Side-chain edits in a minibinder against FliN

The target was FliN from Pseudomonadota, a protein of the switch complex that sets the direction of the flagellar motor.

Target sequence: MSDEIDNTENSDASKPERAGSENLRVLENIEVQMTVEVGRSEITIRDLLRLSEGSVLELERLAGDPLDILVNGTMIAKGEVVMVGERFGIRFGEIVEPEKRVESI

Starting minibinder, 89 residues: SRASEAAFELVVRMAAEQGRDIAQELIREALRENDLDPARDRVRVDIARSVDGRGNAQVRVVLTDADAGPGDPPLGVGSEPFPSLYVVN

Predicted starting complex, target first:
Amino acid sequence: MSDEIDNTENSDASKPERAGSENLRVLENIEVQMTVEVGRSEITIRDLLRLSEGSVLELERLAGDPLDILVNGTMIAKGEVVMVGERFGIRFGEIVEPEKRVESI
Amino acid sequence: SRASEAAFELVVRMAAEQGRDIAQELIREALRENDLDPARDRVRVDIARSVDGRGNAQVRVVLTDADAGPGDPPLGVGSEPFPSLYVVN
């Protein structure tokens, strides 16, 4: 399935391939943003405003489902949340094959 | 995998609570700038976590009119700091 891109969110994540994959330390300094989608909810404005402290916005997601993991807006994998000591971590599960993402970027 | 499920529930709950607060701030601002009917109009709240290359994490919320088309801008976008996630093998 192709990524969604959706057409919109200011696709300024579309960056050209640089001069090959350089094996320099510059790759260690490249800023990337990893996004893990937690969930989505649809709700009336009135009900959203009425949620009080202690209320939870109910998300459309089954408990235990893997989370979608995106890098710069492109989904690259699914993963699960785990605890490592006192820290939260994410364990990558399925990796989305690049060739199944027909939309560049 | 009971440990994975417990961690999942905690992260989702923390993100949902922080995302609720962000979404409420966003919709209050959107109501001041747009002609919306709170009793009838619906919104879509998308909650995500993002981490930059230095490990700084945020909860990010995108608030959208539920009837908006793909090219329409969101009603608001907001974010707040959130505990970091680490990748494990």

The site ran along an exposed FliN strand, from Met34 to Thr44, which paired with the binder's first strand. Beside it lay a short target helix bearing Ile45, Leu48 and Leu49, and a largely nonpolar target surface around Leu67 and Phe88. The binder's first helix lay across both.

All structures here were computed, so every effect on binding is a prediction rather than a measurement. Each mutant was made from the parent sequence, meaning the best design up to that point. Edits always refer to the binder, and target residues are marked as such.

1. Leu85His, in the binder's C-terminal loop, was predicted to be tolerated, ranking about level with the parent sequence, which was kept. Leucine had rested against target Phe88, whereas histidine found no stable partner. Binder Val87 picked up a contact with target Arg87, which may have offset the loss.

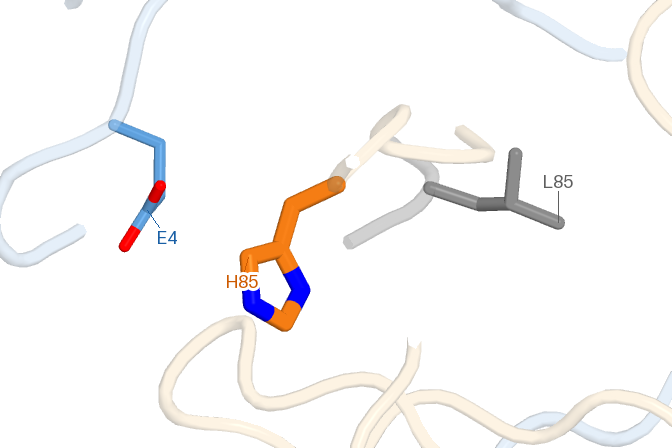
Leu85His near target Glu4, with the old binder laid onto the new pose, the old side chain in gray, the new one in orange and the target in blue. Only one of the repeated predictions is pictured each time, with dashes for its possible hydrogen bonds; only those that persist from model to model count as bonds in the text.

2. Arg28Glu in the first helix, Arg42Met in the first strand and Tyr86Ile in the C-terminal loop together ranked worse and were dropped. Binder Arg42 had formed a salt bridge and a hydrogen bond with target Glu42, while the other two positions had little contact. Methionine cannot supply that charge, a plausible cost, but the mutant could not be placed reliably enough to check.

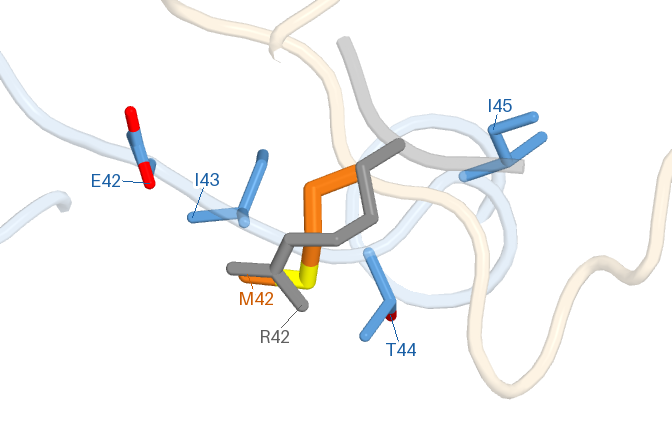
Arg42Met with target Glu42, Ile43, Thr44 and Ile45.

3. The mutant carrying Glu5Ala in the first helix, Ser50Asp in the first strand and Ser84Pro in the C-terminal loop was predicted to bind better and became the parent sequence. Aspartate kept serine's hydrogen bond to target Gln33, proline only grazed target Phe88, and position 5 still had no lasting contact. Elsewhere, binder Ile47 gained packing against target Val38. Proline may have stiffened the loop, but the contacts did not single out a cause.

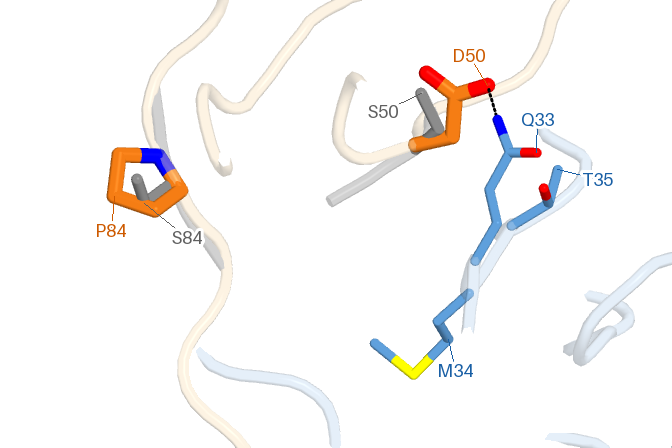
Ser50Asp and Ser84Pro, shown with target Gln33, Met34 and Thr35.

4. Phe8Val and Ile27Val in the first helix, with Leu85Ala in the C-terminal loop, were predicted to be damaging and were not kept. The phenylalanine had reached target Gly64, Asp65, Leu67 and Val81, of which valine retained only Val81. Alanine gave up most of leucine's packing against target Phe88 and Ile90, while binder Val27 kept the same partners as before. Trimming three nonpolar side chains at once probably left the interface less well filled.

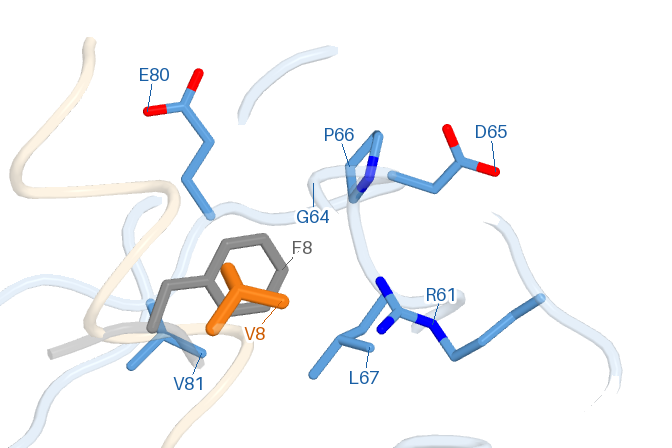
Phe8Val among target Gly64, Asp65, Leu67 and Val81.

5. With Pro38Trp and Asn89Ala in loops and Val43Phe in the first strand, the design ranked far worse, so the parent sequence stood. Binder Pro38 and Val43 had both nestled against target Ile45 while making backbone hydrogen bonds to target Arg46 and Ile43, respectively. Large rings might disrupt so close a fit, though no dependable model of the complex emerged to show it.

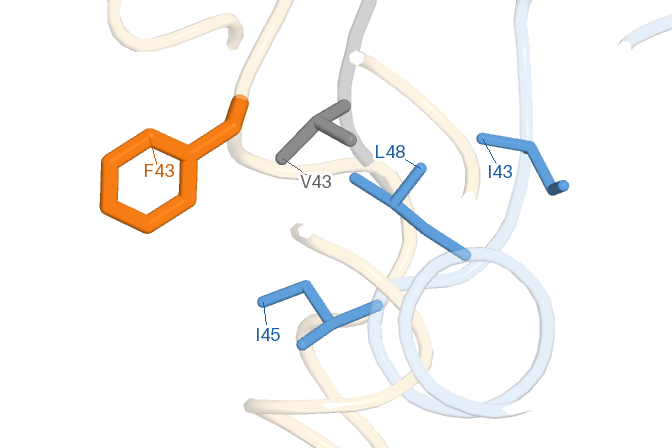
Val43Phe laid onto the earlier design's pose, beside target Ile43, Ile45 and Leu48.

6. Ala5Arg in the first helix, with Val45Ile and Arg49Ile in the first strand, was predicted to be advantageous, and all three were carried forward. Both strand positions kept their backbone hydrogen bonds. Binder Ile45 now reached target Leu48 as well as Leu57, and binder Ile49 added packing against target Val38, while the new arginine had no settled partner. Isoleucine suits a strand, and these two probably covered more nonpolar surface without disturbing the pairing.

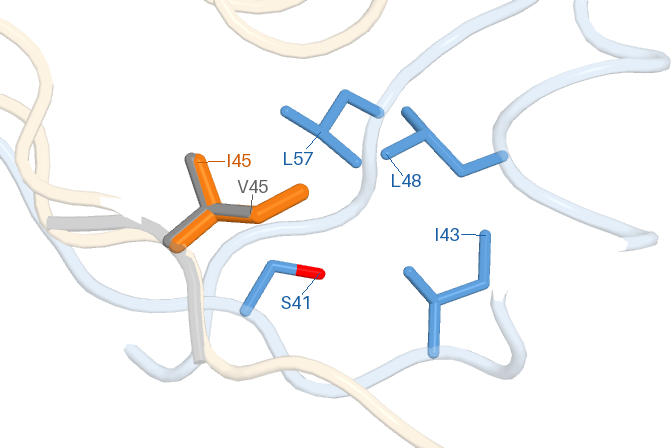
Val45Ile with target Ser41, Ile43, Leu48 and Leu57.

7. Ala48Phe, alone in the first strand, was predicted to bind worse and was discarded. Alanine had only brushed the target stretch from Thr35 to Val38, whereas the ring lay against target Thr35 and Glu37. More contact did not help, perhaps because it shielded polar groups from water without offering them hydrogen bonds.

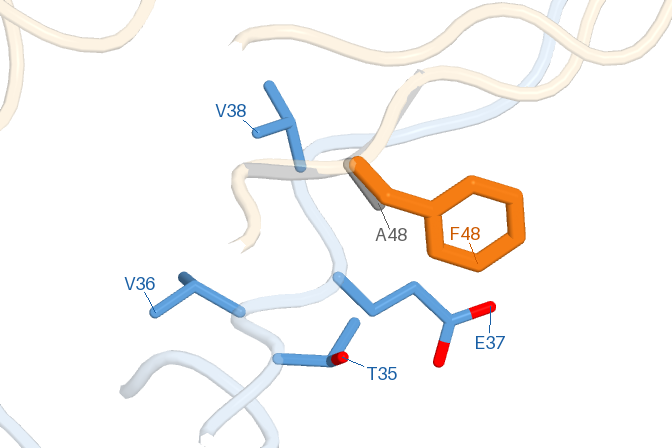
Ala48Phe beside the target strand from Thr35 to Val38.

8. Arg20Thr and Arg28Met in the first helix, plus Ala66Tyr in a loop, ranked worse and were set aside. Binder Arg20 had lain against target Leu51 and hydrogen-bonded to the backbone of target Ser55; the shorter threonine engaged target Leu57 instead. The other edited positions kept their partners, but binder Arg42 lost its hydrogen bond to the backbone of target Glu42. Either change could have contributed.

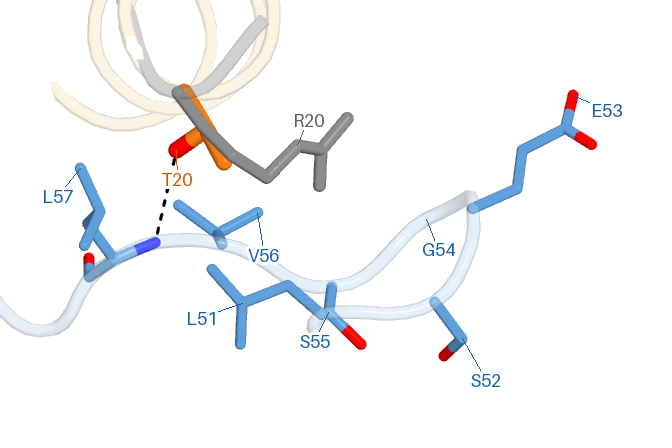
Arg20Thr along the target segment from Leu51 to Leu57.

9. Combining Ser4Trp and Phe8Tyr in the first helix with Pro83Val in the C-terminal loop was predicted to be severely damaging, and none was retained. Tryptophan settled against target Val82, but tyrosine held only target Leu67, losing Gly64 and Val81. Valine also lost proline's contact with target Phe88. The added bulk may have unseated the helix, although the loop edit could equally have mattered.

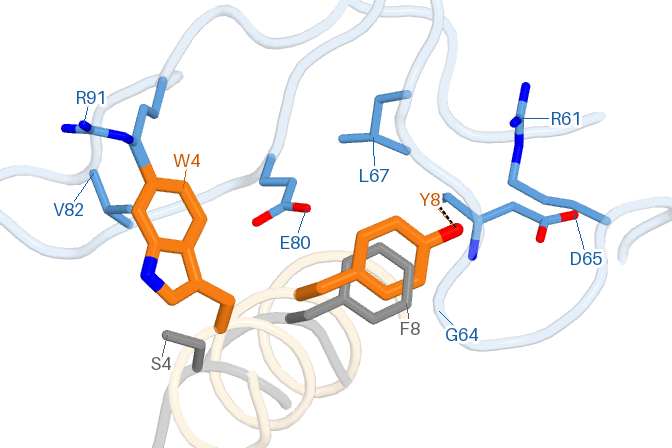
Phe8Tyr and Ser4Trp with target Gly64, Leu67, Glu80 and Val82.

10. Ala23Lys in the first helix, Arg44Lys in the first strand and Leu85Phe in the C-terminal loop ranked far worse, leaving the parent sequence unchanged. Binder Lys23 still met target Leu48, position 44 switched from target Arg40 to Glu42, and the phenylalanine added target Gly89. Despite gains elsewhere, the binder helix lost contacts with target Val38, Gly64 and Val81. One possibility is that a long, charged lysine fitted poorly where alanine had faced a leucine.

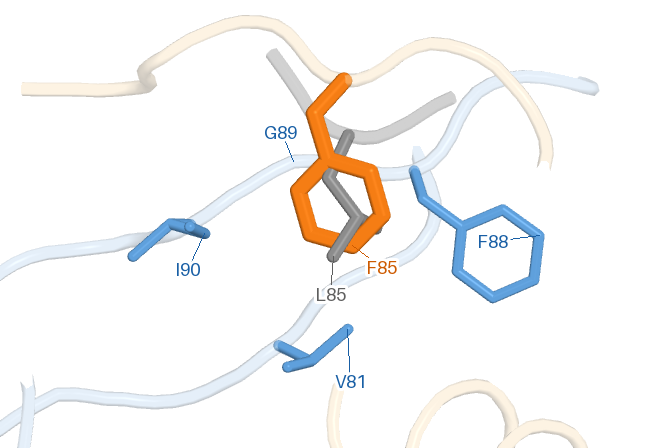
Leu85Phe with target Val81, Phe88, Gly89 and Ile90.

11. Phe8Asp in the first helix, with Leu85Ile and Val88Leu in the C-terminal loop, was predicted to be tolerated, with no clear gain to displace the parent sequence. Aspartate lost the ring's contacts with target Gly64 and Leu67 and hydrogen-bonded to the backbone of target Val81, but sat near the like charge of target Glu80. Binder Ile85 kept its predecessor's partners, and binder Leu88 spread over target Val82, Val84, Gly89 and Ile90. Gains and penalties may have cancelled.

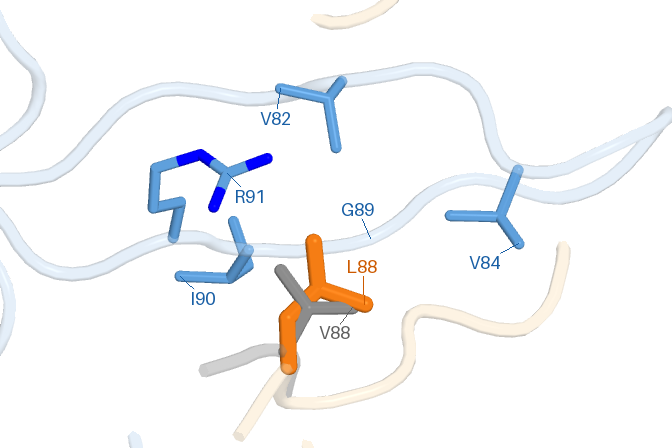
Val88Leu with target Val82, Val84, Gly89, Ile90 and Arg91.

12. A mutant with Gly53Arg in a loop and Gly78Ala and Ser79Val in the third strand was predicted to bind worse and was dropped. Arginine traded a faint contact with target Val32 for equally faint ones with target Glu28 and Asn29. Neither strand position engaged FliN consistently before or after, so the contacts left this result unexplained.

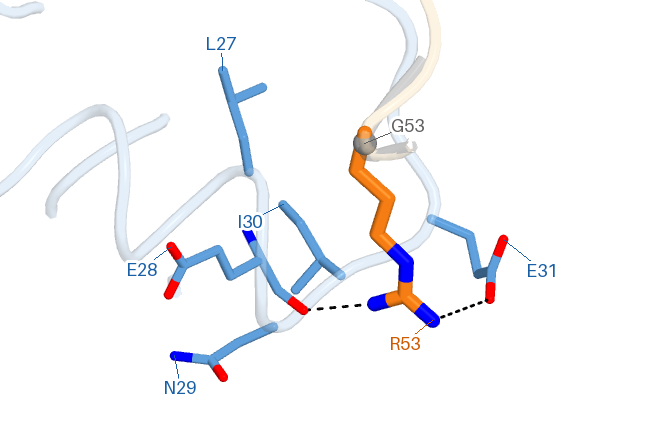
Gly53Arg near the target segment from Leu27 to Glu31.

13. Val11Ile in the first helix, together with Arg42His and Asp50Met in the first strand, ranked worse and went no further. Isoleucine kept valine's partners, target Val81 and Phe88. Histidine stayed against target Glu42 but lost arginine's salt bridge and hydrogen bond, and methionine lost aspartate's hydrogen bond, which in this parent went to target Thr35. Packing alone seemed a poor substitute for those polar links.

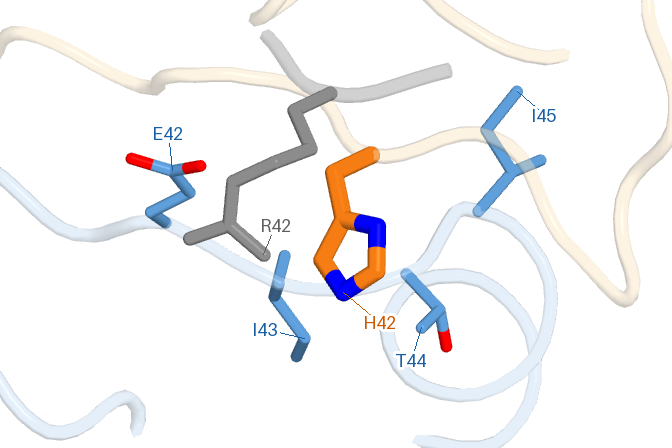
Arg42His with target Glu42, Ile43, Thr44 and Ile45.

14. Val43Tyr and Asp50Ser in the first strand, with Val88Trp in the C-terminal loop, were predicted to be highly damaging and were rejected. Both aromatic residues preserved their backbone hydrogen bonds, but serine lost the bond to target Thr35. Binder Arg42 also slipped off target Thr44, and binder Ile45 off target Leu57. As in mutant 5, a ring at position 43 accompanied a large drop, suggesting crowding, though neither mutant isolated it.

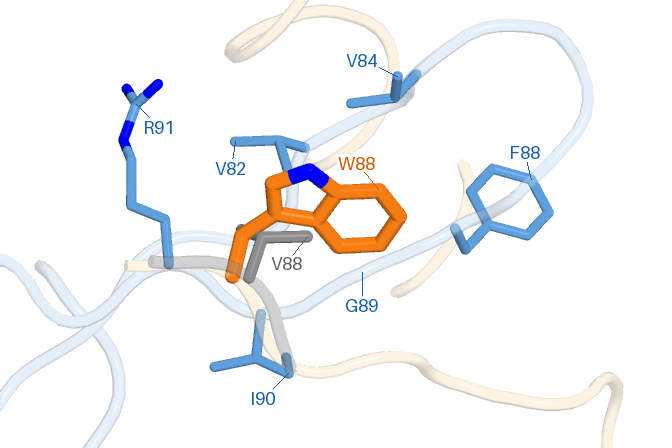
Val88Trp with target Val84, Gly89, Ile90 and Arg91.

15. Ser4Tyr in the first helix and the loop edits Ala39Glu and Asn89Glu ranked worse, so the parent sequence stayed. Tyrosine gained packing against target Val82, and binder Glu39 formed a salt bridge with target Arg46, while position 89 largely withdrew from target Arg91. These contacts did not readily explain the decline, though exposed salt bridges often contribute little because water competes for both charges.

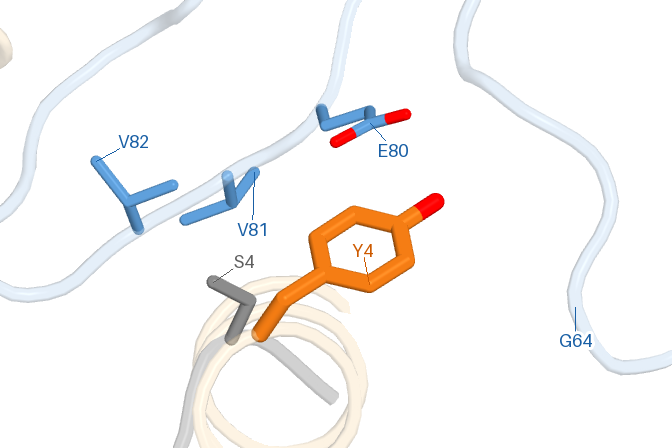
Ser4Tyr with target Gly64, Glu80, Val81 and Val82.

16. With Ala39Val in a loop, Ile45Val in the first strand and Arg60Pro in the second, the mutant was predicted to bind far worse and was not kept. Binder Val45 held its backbone bond to target Ser41 but lost target Leu48 and Leu57. Positions 39 and 60 had only marginal contacts to begin with. Proline lacks the amide hydrogen used in strand pairing, so damage to the binder's own sheet may have compounded the lost packing.

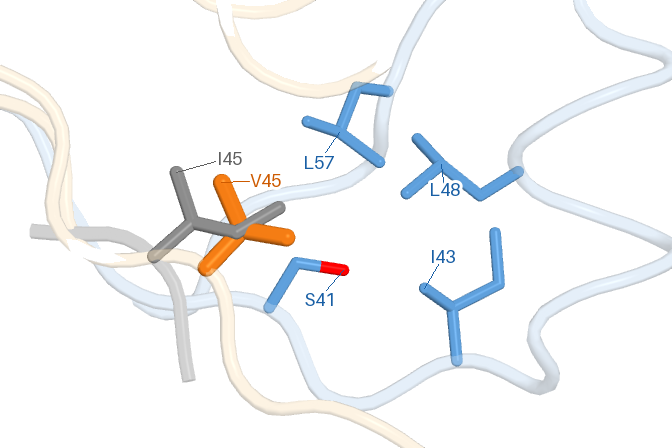
Ile45Val with target Ser41, Ile43, Leu48 and Leu57.

17. Asp41Asn, in the loop before the first strand, ranked about the same and was not adopted. Both residues lay against target Ile45 and made the same backbone hydrogen bond to it. A main-chain bond needs no side-chain charge, which probably explains the indifference.

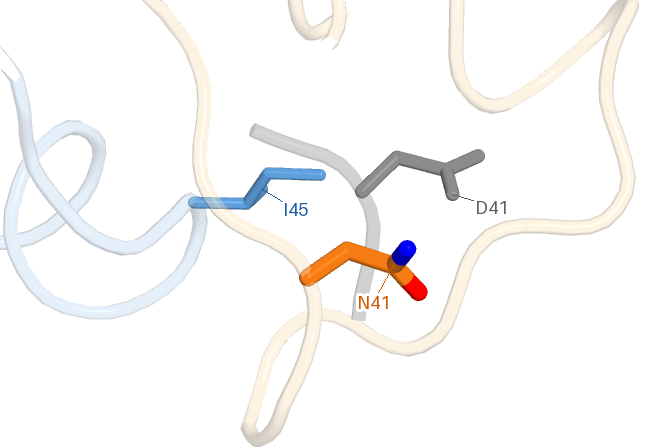
Asp41Asn beside target Ile45.

18. Phe8Thr, alone in the first helix, was predicted to bind better and was carried forward. Threonine gave up target Gly64, kept target Leu67 and Val81, and added a hydrogen bond to the Val81 backbone. Nearby, binder Glu9 gained a salt bridge with target Arg61 and packing against target Ala63, and binder Ser4 met target Glu80. Threonine plausibly offered the hydrogen bond that valine could not make, without aspartate's charge or tyrosine's bulk.

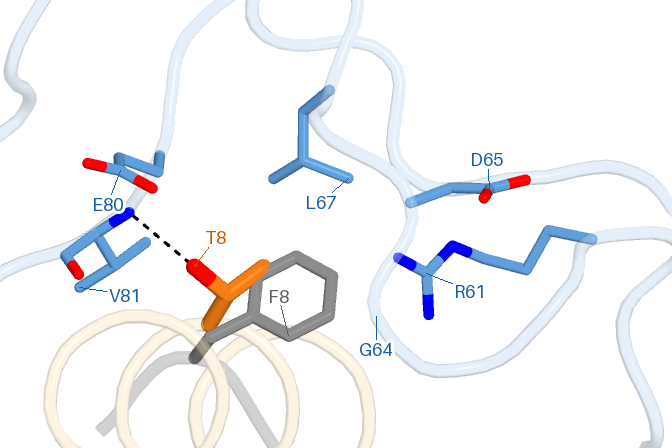
Phe8Thr with target Arg61, Gly64, Leu67, Glu80 and Val81.

Mutant 18 was the best design overall and ranked far better than the start, from which it differed by Glu5Arg, Phe8Thr, Val45Ile, Arg49Ile, Ser50Asp and Ser84Pro.

Final sequence: SRASRAATELVVRMAAEQGRDIAQELIREALRENDLDPARDRVRIDIAIDVDGRGNAQVRVVLTDADAGPGDPPLGVGSEPFPPLYVVN

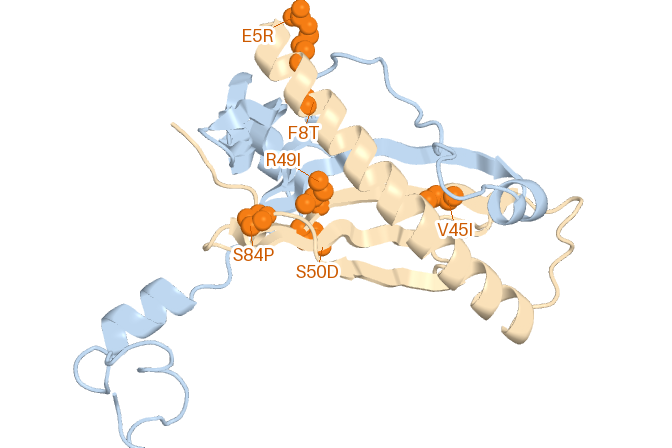
The whole final complex, with FliN in pale blue, the binder in pale orange and the side chains that differ from the start as orange spheres.

Taken together, the predictions favored a binder that paired its backbone with the FliN strand through positions 43, 45, 47, 49 and 51, each carrying valine or isoleucine. The best design used isoleucine at 45 to reach target Leu48 and Leu57, and at 49 to cover target Val38, although those edits arrived together. On the strand's polar face, the favored residues were Arg42, opposite target Glu42, and Asp50, near target Thr35.

In the binder helix, the clearest preference was for threonine at position 8, small, neutral and able to hydrogen-bond to the backbone of target Val81. Binder Arg20, Ala23 and Ile27 held the region around target Leu48 and Leu51. The C-terminal loop added nonpolar contacts and backbone bonds at target Phe88 and Ile90, and accepted some variation at binder positions 85 and 88.

The predictions argued directly against phenylalanine at binder position 48. Less certainly, since the edits came in groups, they disfavored aromatic residues at 4 and 43, lysine at 23, proline in the second strand and the loss of Arg42. Modestly sized side chains that matched the local polarity generally fared better than bulky replacements.